The target is a bacterial acyl carrier protein.

Target sequence: MTDADIRKAFLGELTQIAPDIDADSVGPDDHLQDDLEIDSMDFLNLVTALHQRLGVDIPESDYPKIATLALAVEYLKARIG

Starting antibody Fv, with VH and VL each numbered sequentially: VH: EVQLVESGGGLVQPGGSLRLSCAASGFLFIFREMNWVRQAPGKGLEWVGQIDDGSYDYTTHYAESVKGRFTISRDDSKNSLYLQMNSLKTEDTAVYYCARIRTRFRSKKQYWGQGTTVTVSS VL: DIVMTQTPLSLSVTPGQPASISCKSSQSLVDDHGYNLLNWVLQKPGQSPQRLIYEASNRDSGVPDRFSGSGSGTDFTLKISRVEAEDVGVYYCMQTYDLVTFGQGTKLEIK

All structures and changes in binding are computational predictions, and none is confirmed by measurement.

## Round 1: VH Arg100Lys/Ser107Arg

In CDR-H3, VH Arg100 hydrogen-bonds to target Gln33 and forms a salt bridge with target Asp34, which also accepts a hydrogen bond from VH Ser107. For Arg100Lys/Ser107Arg, predicted binding is far lower than for the starting sequence. The variant cannot be placed reliably on the target. Disturbing two partners of Asp34 may outweigh the added positive charge, although neither mutation is tested alone.

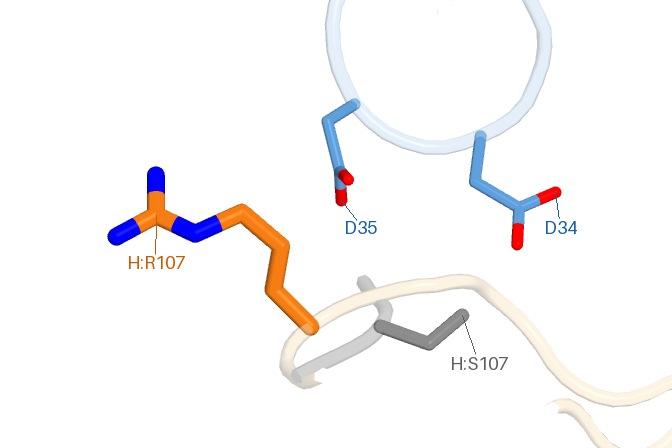
VH Ser107Arg is laid onto the parent pose near target Asp34 and Asp35, with the old side chain gray, the new one orange and target residues blue. Throughout, dashed lines are the polar contacts of just the one model drawn; the text follows the consensus of the predictions, so the two can differ.

## Round 2: VH Ser55Trp

VH Ser55, in CDR-H2, rests against target Pro64 and Lys65. The computed effect of Ser55Trp on binding is strongly unfavorable. No dependable complex emerges, perhaps because an indole is too large for this close approach to a target helix.

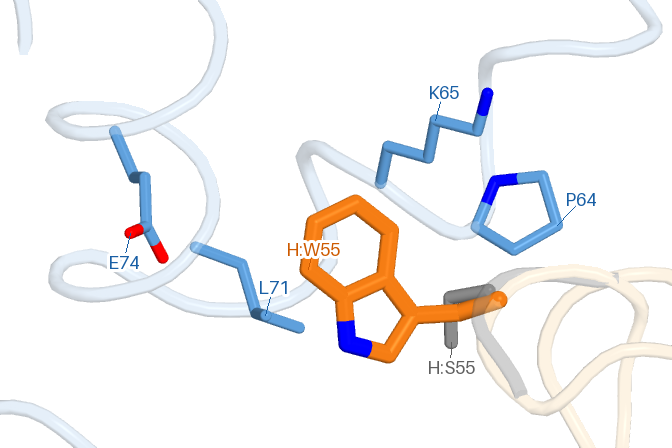
VH Ser55Trp is shown with target Pro64, Lys65, Leu71 and Glu74.

## Round 3: VH Arg32Lys

VH Arg32, in CDR-H1, hydrogen-bonds to target His31 and pairs with target Asp34 through a salt bridge. If Arg32Lys is made, the antibody is expected to bind far worse than the parent sequence. The new contacts are uncertain, but positive charge alone appears insufficient. Lysine may lack the broad, flat surface that arginine offers here.

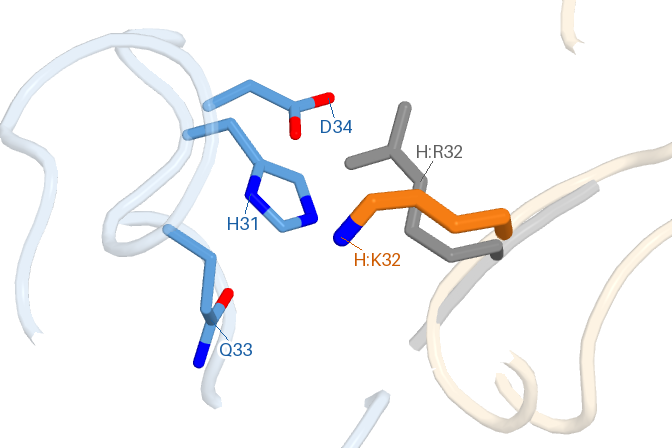
VH Arg32Lys is shown with target His31, Gln33 and Asp34.

## Round 4: VH Leu28Tyr

VH Leu28, in CDR-H1, lies against target Ser40 and Phe43. With Leu28Tyr, modelled affinity decreases sharply relative to the parent sequence. The binding mode is unresolved, but a longer, rigid ring with a polar tip may fit poorly beside Phe43.

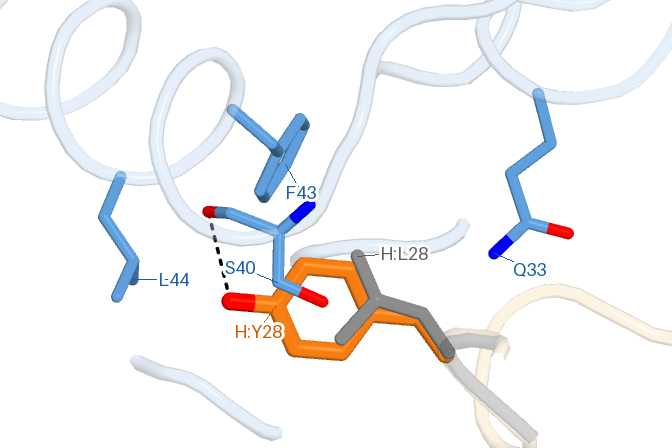
VH Leu28Tyr appears with target Gln33, Ser40, Phe43 and Leu44.

## Round 5: VH Phe105Thr/Ser107Asp

In CDR-H3, VH Phe105 covers target Asp29, and VH Ser107 hydrogen-bonds to target Asp34. For Phe105Thr/Ser107Asp, predicted binding is much lower, and no reliable structure results. Lost aromatic packing, repulsion between the new carboxylate and the acidic target surface, or both could be responsible.

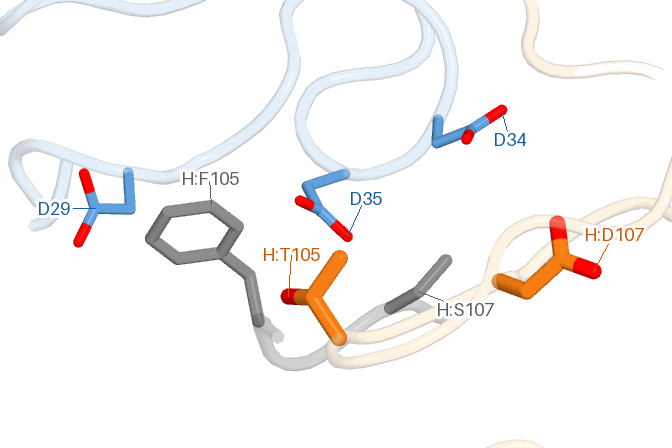
VH Phe105Thr/Ser107Asp is shown with target Asp29, Asp34 and Asp35.

## Round 6: VH Phe105Tyr

This mutation adds a hydroxyl to the VH Phe105 ring that contacts target Asp29. Its computed effect on binding is unfavorable. The hydroxyl may be costly to accommodate, but without a trustworthy pose the cause remains open.

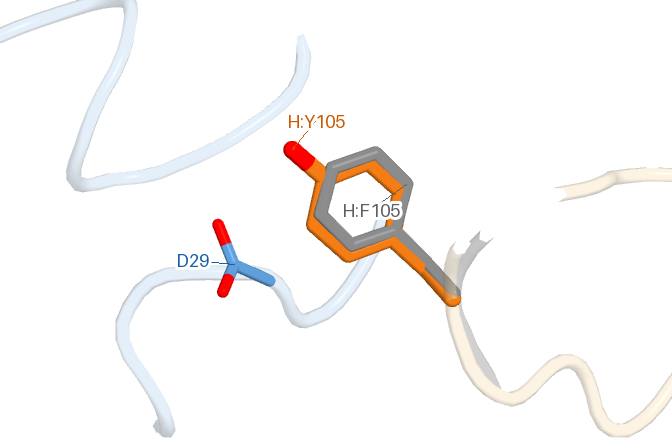
VH Phe105Tyr appears beside target Asp29.

## Round 7: VH Phe31Ile/Ser55Ala

VH Phe31, in CDR-H1, sits among target His31, Gln33, Phe43, Tyr63, Pro64 and Ala67, while VH Ser55 meets target Pro64 and Lys65. If Phe31Ile/Ser55Ala is made, the antibody is predicted to bind far better, and this variant becomes the parent sequence.

Both new residues keep their predecessors' partners, and the VH Ile31 backbone adds a hydrogen bond to target His31. Nearby, VH Ile30 gains contact with target Tyr63, and VH Leu28 loses contact with target Ser40. The smaller, nonpolar side chains may let both loops settle more closely, although neither mutation can be credited separately.

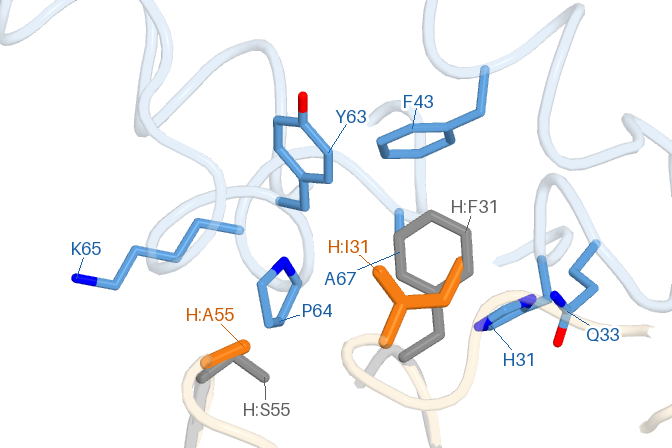
VH Phe31Ile/Ser55Ala is shown with target His31, Gln33, Phe43, Tyr63, Pro64, Lys65 and Ala67.

## Round 8: VH Leu28Phe/Lys108Phe

VH Leu28 now touches target Phe43, while VH Lys108, in CDR-H3, meets target Asp35 through packing and a backbone hydrogen bond. With Leu28Phe/Lys108Phe, modelled affinity falls far below that of the new parent sequence. The contacts cannot be assigned with confidence. A ring at VH position 28 may again fit poorly, but removing a positive charge near acidic residues could also contribute.

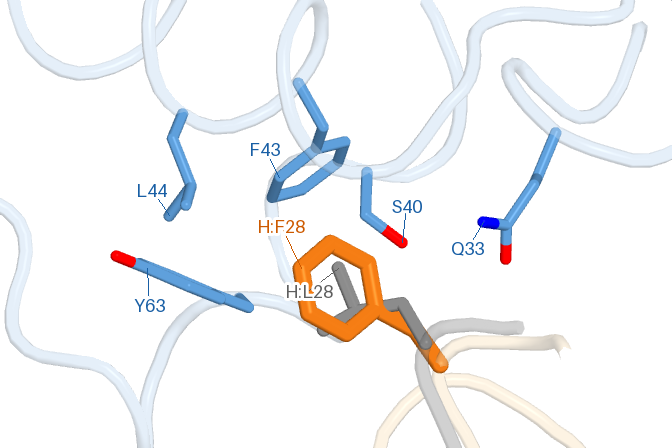
VH Leu28Phe appears with target Gln33, Ser40, Phe43, Leu44 and Tyr63.

## Round 9: VH Ala55Ile

VH Ala55 lies against target Pro64 and Lys65. For Ala55Ile, predicted binding is lower. Isoleucine retains both contacts, but the backbone hydrogen bond between VH Ile31 and target His31 disappears. Together with the tryptophan result, this suggests that bulk here interferes with the seating of the neighboring loop.

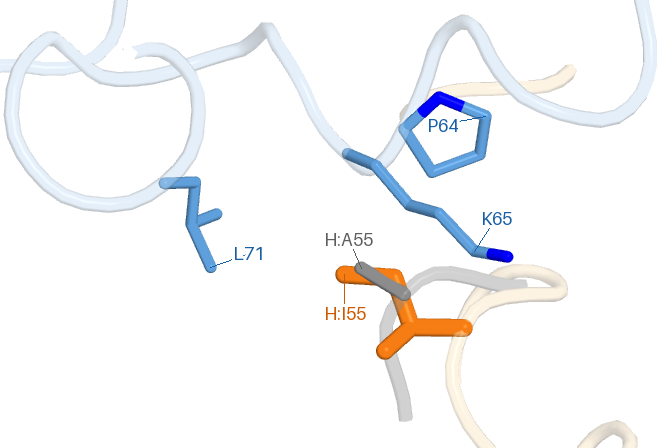
VH Ala55Ile is shown with target Pro64, Lys65 and Leu71.

## Round 10: VH Arg32Met/Arg102Glu

VH Arg32 hydrogen-bonds to target His31 and Gln33 and forms a salt bridge with target Asp34. VH Arg102, in CDR-H3, rests on target His31, hydrogen-bonds to the backbone of target Asp29 and forms a salt bridge with target Asp35. The computed effect of Arg32Met/Arg102Glu on binding is strongly unfavorable. No convincing complex is obtained. Charge reversal beside Asp35 is a plausible cause, although the methionine's share is unknown.

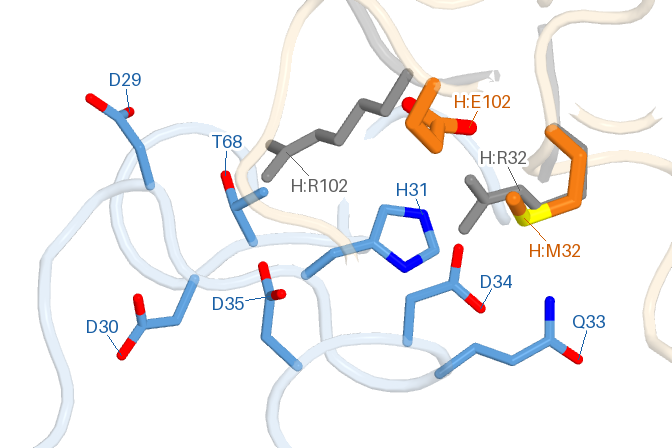
VH Arg32Met/Arg102Glu appears with target Asp29, His31, Gln33, Asp34 and Asp35.

## Round 11: VH Phe27Leu/Arg102Glu

VH Phe27, in CDR-H1, touches target Gln33, and VH Arg102 engages target Asp29, His31 and Asp35. If Phe27Leu/Arg102Glu is made, the antibody is expected to bind far worse. Its placement is again uncertain. The glutamate shared with the previous round points to electrostatic repulsion, though neither round isolates it.

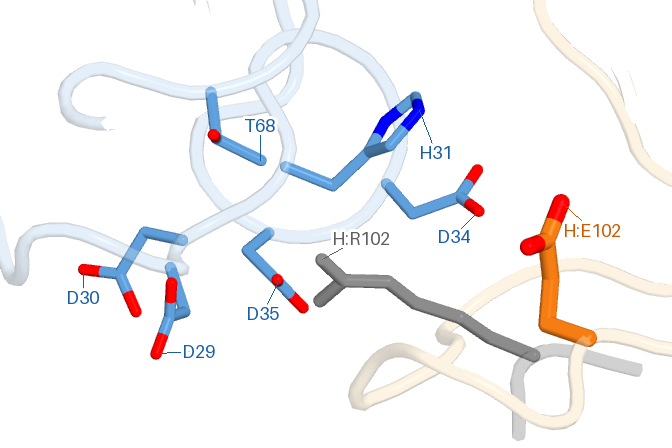
VH Arg102Glu is shown with target Asp29, Asp30, His31 and Asp35.

## Round 12: VH Arg102Tyr

Here VH Arg102, the salt-bridge partner of target Asp35, is replaced alone. With Arg102Tyr, modelled affinity decreases greatly relative to the parent sequence, and no clear binding mode is found. Tyrosine could in principle stack on target His31, so the loss suggests that arginine's charge and hydrogen-bond geometry matter.

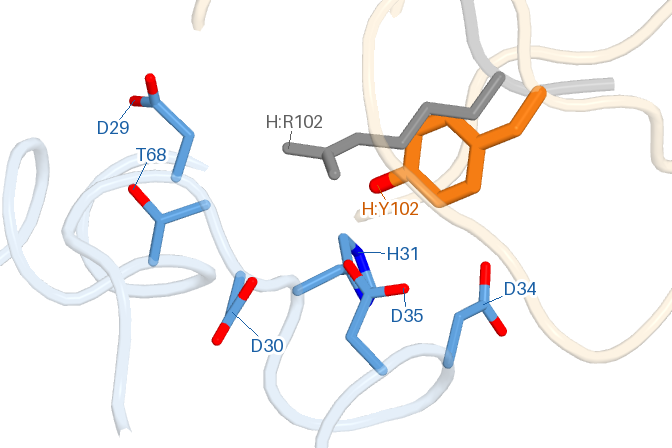
VH Arg102Tyr appears with target Asp29, Asp30, His31 and Asp35.

## Round 13: VH Gly54Asp

VH Gly54, in CDR-H2, only grazes target Pro64 and Lys65. For Gly54Asp, predicted binding is far lower. The variant has no reliable pose, and glycine's slight contacts do not explain the loss. Aspartate may strain the turn or bring negative charge too near an acidic surface.

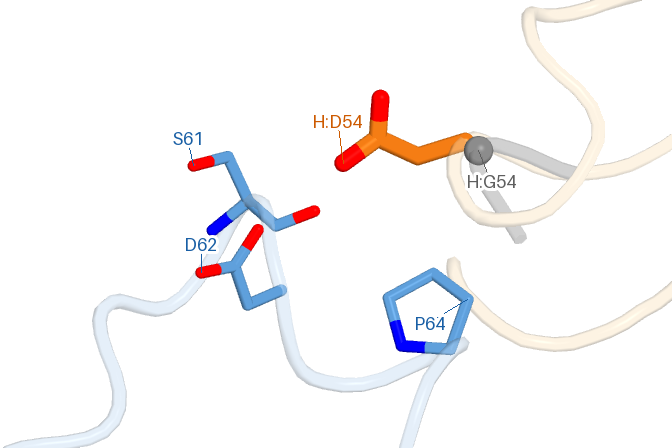
VH Gly54Asp is laid onto the parent pose near target Ser61, Asp62 and Pro64.

## Round 14: VH Arg32Phe

VH Arg32 lies on target His31, hydrogen-bonds to it and to target Gln33, and pairs with target Asp34. The computed effect of Arg32Phe on binding is favorable, and the mutation joins the parent sequence.

The ring packs against the same target residues. New backbone hydrogen bonds link VH Leu28 to target Gln33, and VH Lys108 and Lys109 to target Asp34. Meanwhile, VH Phe27 and Ile31 lose contact with target Gln33, and VH Arg100 loses its salt bridge to target Asp34. Given the lysine result, a flat packing surface seems more useful here than positive charge.

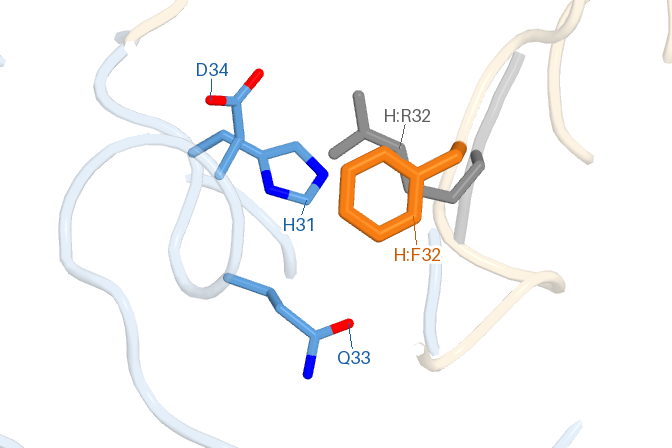
VH Arg32Phe is shown with target His31, Gln33 and Asp34.

## Round 15: VH Lys109Tyr

VH Lys109, in CDR-H3, touches target Glu37 and hydrogen-bonds through its backbone to target Asp34. If Lys109Tyr is made, the antibody is predicted to bind about equally well, and the parent sequence is retained. Tyrosine keeps both interactions and adds a hydrogen bond to Glu37. VH Arg100 regains its salt bridge, and VH Lys108 shifts its packing from target Asp35 to Glu37. These gains may merely offset the lost charge.

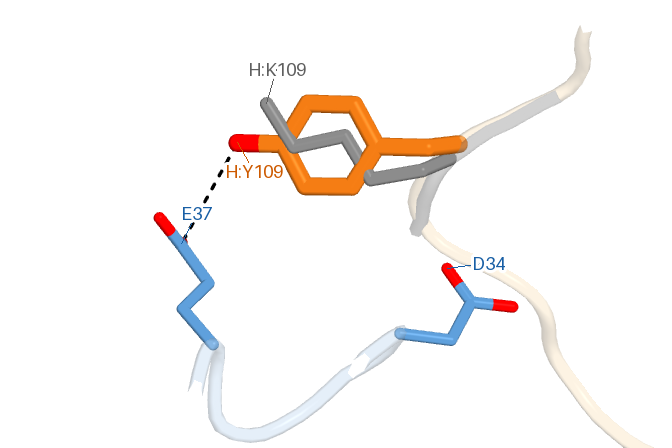
VH Lys109Tyr appears with target Asp34 and Glu37.

## Round 16: VH Ile31Phe/VL His33Lys

VH Ile31 contacts target His31, Phe43, Tyr63 and Pro64. VL His33, in CDR-L1, rests on target Pro28 and hydrogen-bonds to target Asp29. With VH Ile31Phe/VL His33Lys, modelled affinity decreases relative to the parent sequence.

Phenylalanine keeps the backbone hydrogen bond to target His31 and also reaches target Gln33 and Ala67. Lysine forms a salt bridge with target Asp29 but leaves Pro28. VH Leu28 and Lys109 gain packing against target Ser40 and Asp34, respectively. The added contacts do not explain the decline, which could reflect crowding by the ring, loss of the histidine's packing, or both.

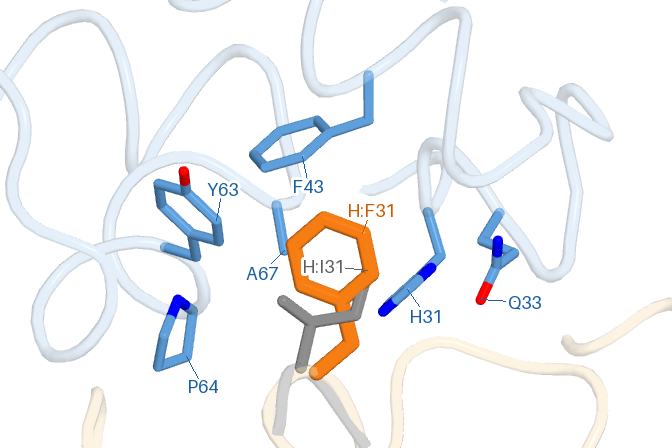
VH Ile31Phe is shown with target His31, Gln33, Phe43, Tyr63, Pro64 and Ala67.

## Round 17: VH Lys109Leu

VH Lys109, which meets target Asp34 and Glu37, is now made aliphatic. The computed effect of Lys109Leu on binding is roughly neutral, and the parent sequence stands. Leucine keeps the backbone hydrogen bond and packs against both residues, while VH Lys108 gains packing against target Glu37. An interaction made through the backbone probably explains this position's tolerance.

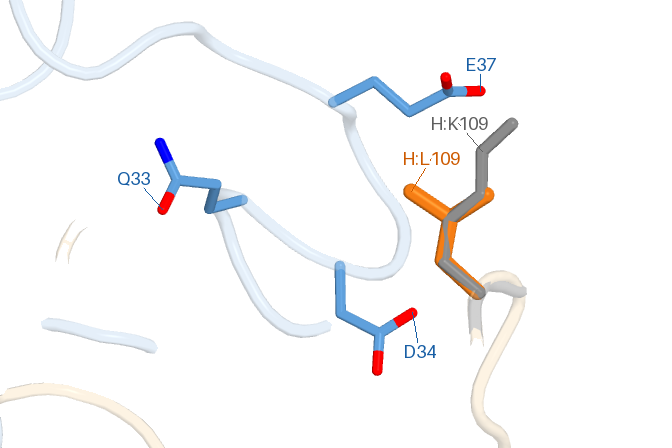
VH Lys109Leu appears with target Gln33, Asp34 and Glu37.

## Round 18: VH Ile30His

VH Ile30, in CDR-H1, nestles against target Glu60, Tyr63 and Pro64. If Ile30His is made, the antibody is expected to bind far worse. No dependable structure is available, but a polar imidazole probably suits the tyrosine and proline rings less well than a branched hydrocarbon does.

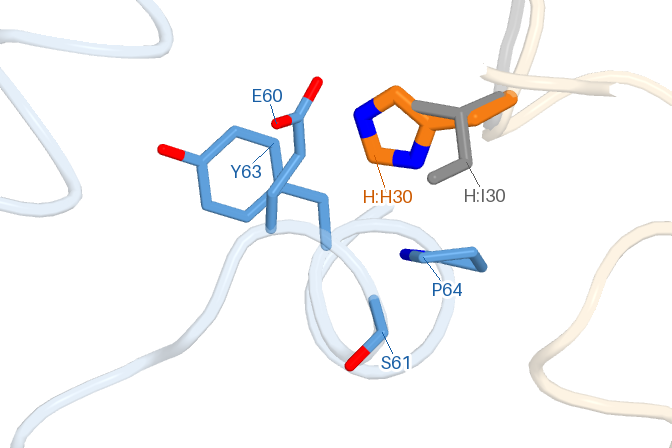
VH Ile30His is laid onto the parent pose near target Glu60, Ser61, Tyr63 and Pro64.

## The resulting design

The best design overall carries VH Phe31Ile/Arg32Phe/Ser55Ala and is predicted to bind far better than the starting antibody.

Final sequence: VH: EVQLVESGGGLVQPGGSLRLSCAASGFLFIIFEMNWVRQAPGKGLEWVGQIDDGAYDYTTHYAESVKGRFTISRDDSKNSLYLQMNSLKTEDTAVYYCARIRTRFRSKKQYWGQGTTVTVSS VL: DIVMTQTPLSLSVTPGQPASISCKSSQSLVDDHGYNLLNWVLQKPGQSPQRLIYEASNRDSGVPDRFSGSGSGTDFTLKISRVEAEDVGVYYCMQTYDLVTFGQGTKLEIK

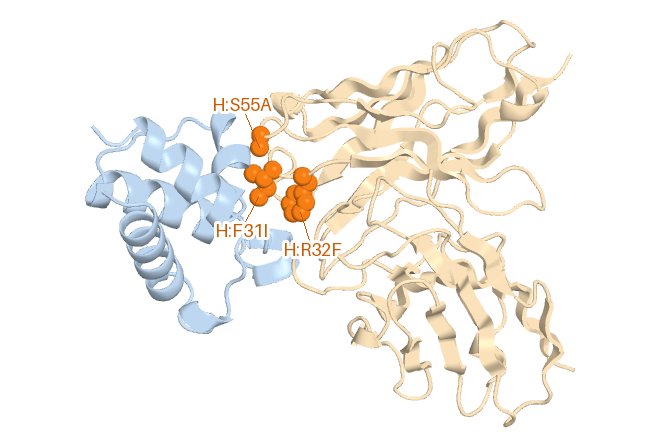
The final complex is shown with the target pale blue, the antibody pale orange and the side chains that differ from the start as orange spheres.

Against target Phe43, Tyr63 and Pro64, the predictions favor aliphatic side chains: VH Leu28, Ile30 and probably Ile31, which is only tested alongside other mutations. They favor small residues at VH positions 54 and 55, and a flat phenylalanine at VH position 32 against target His31, Gln33 and Asp34.

Along the acidic stretch from target Asp29 to Glu37, the favored design keeps a basic CDR-H3, with salt bridges from VH Arg102, Arg106 and Lys108. VH Phe105, VH Ser107 and VL His33 supply further packing and hydrogen bonds, while VH position 109 accepts lysine, tyrosine or leucine. The predictions argue against rings at VH positions 28 and 30, lysine at 32, bulk at 55, tyrosine at 102 or 105, and new negative charge facing this acidic target.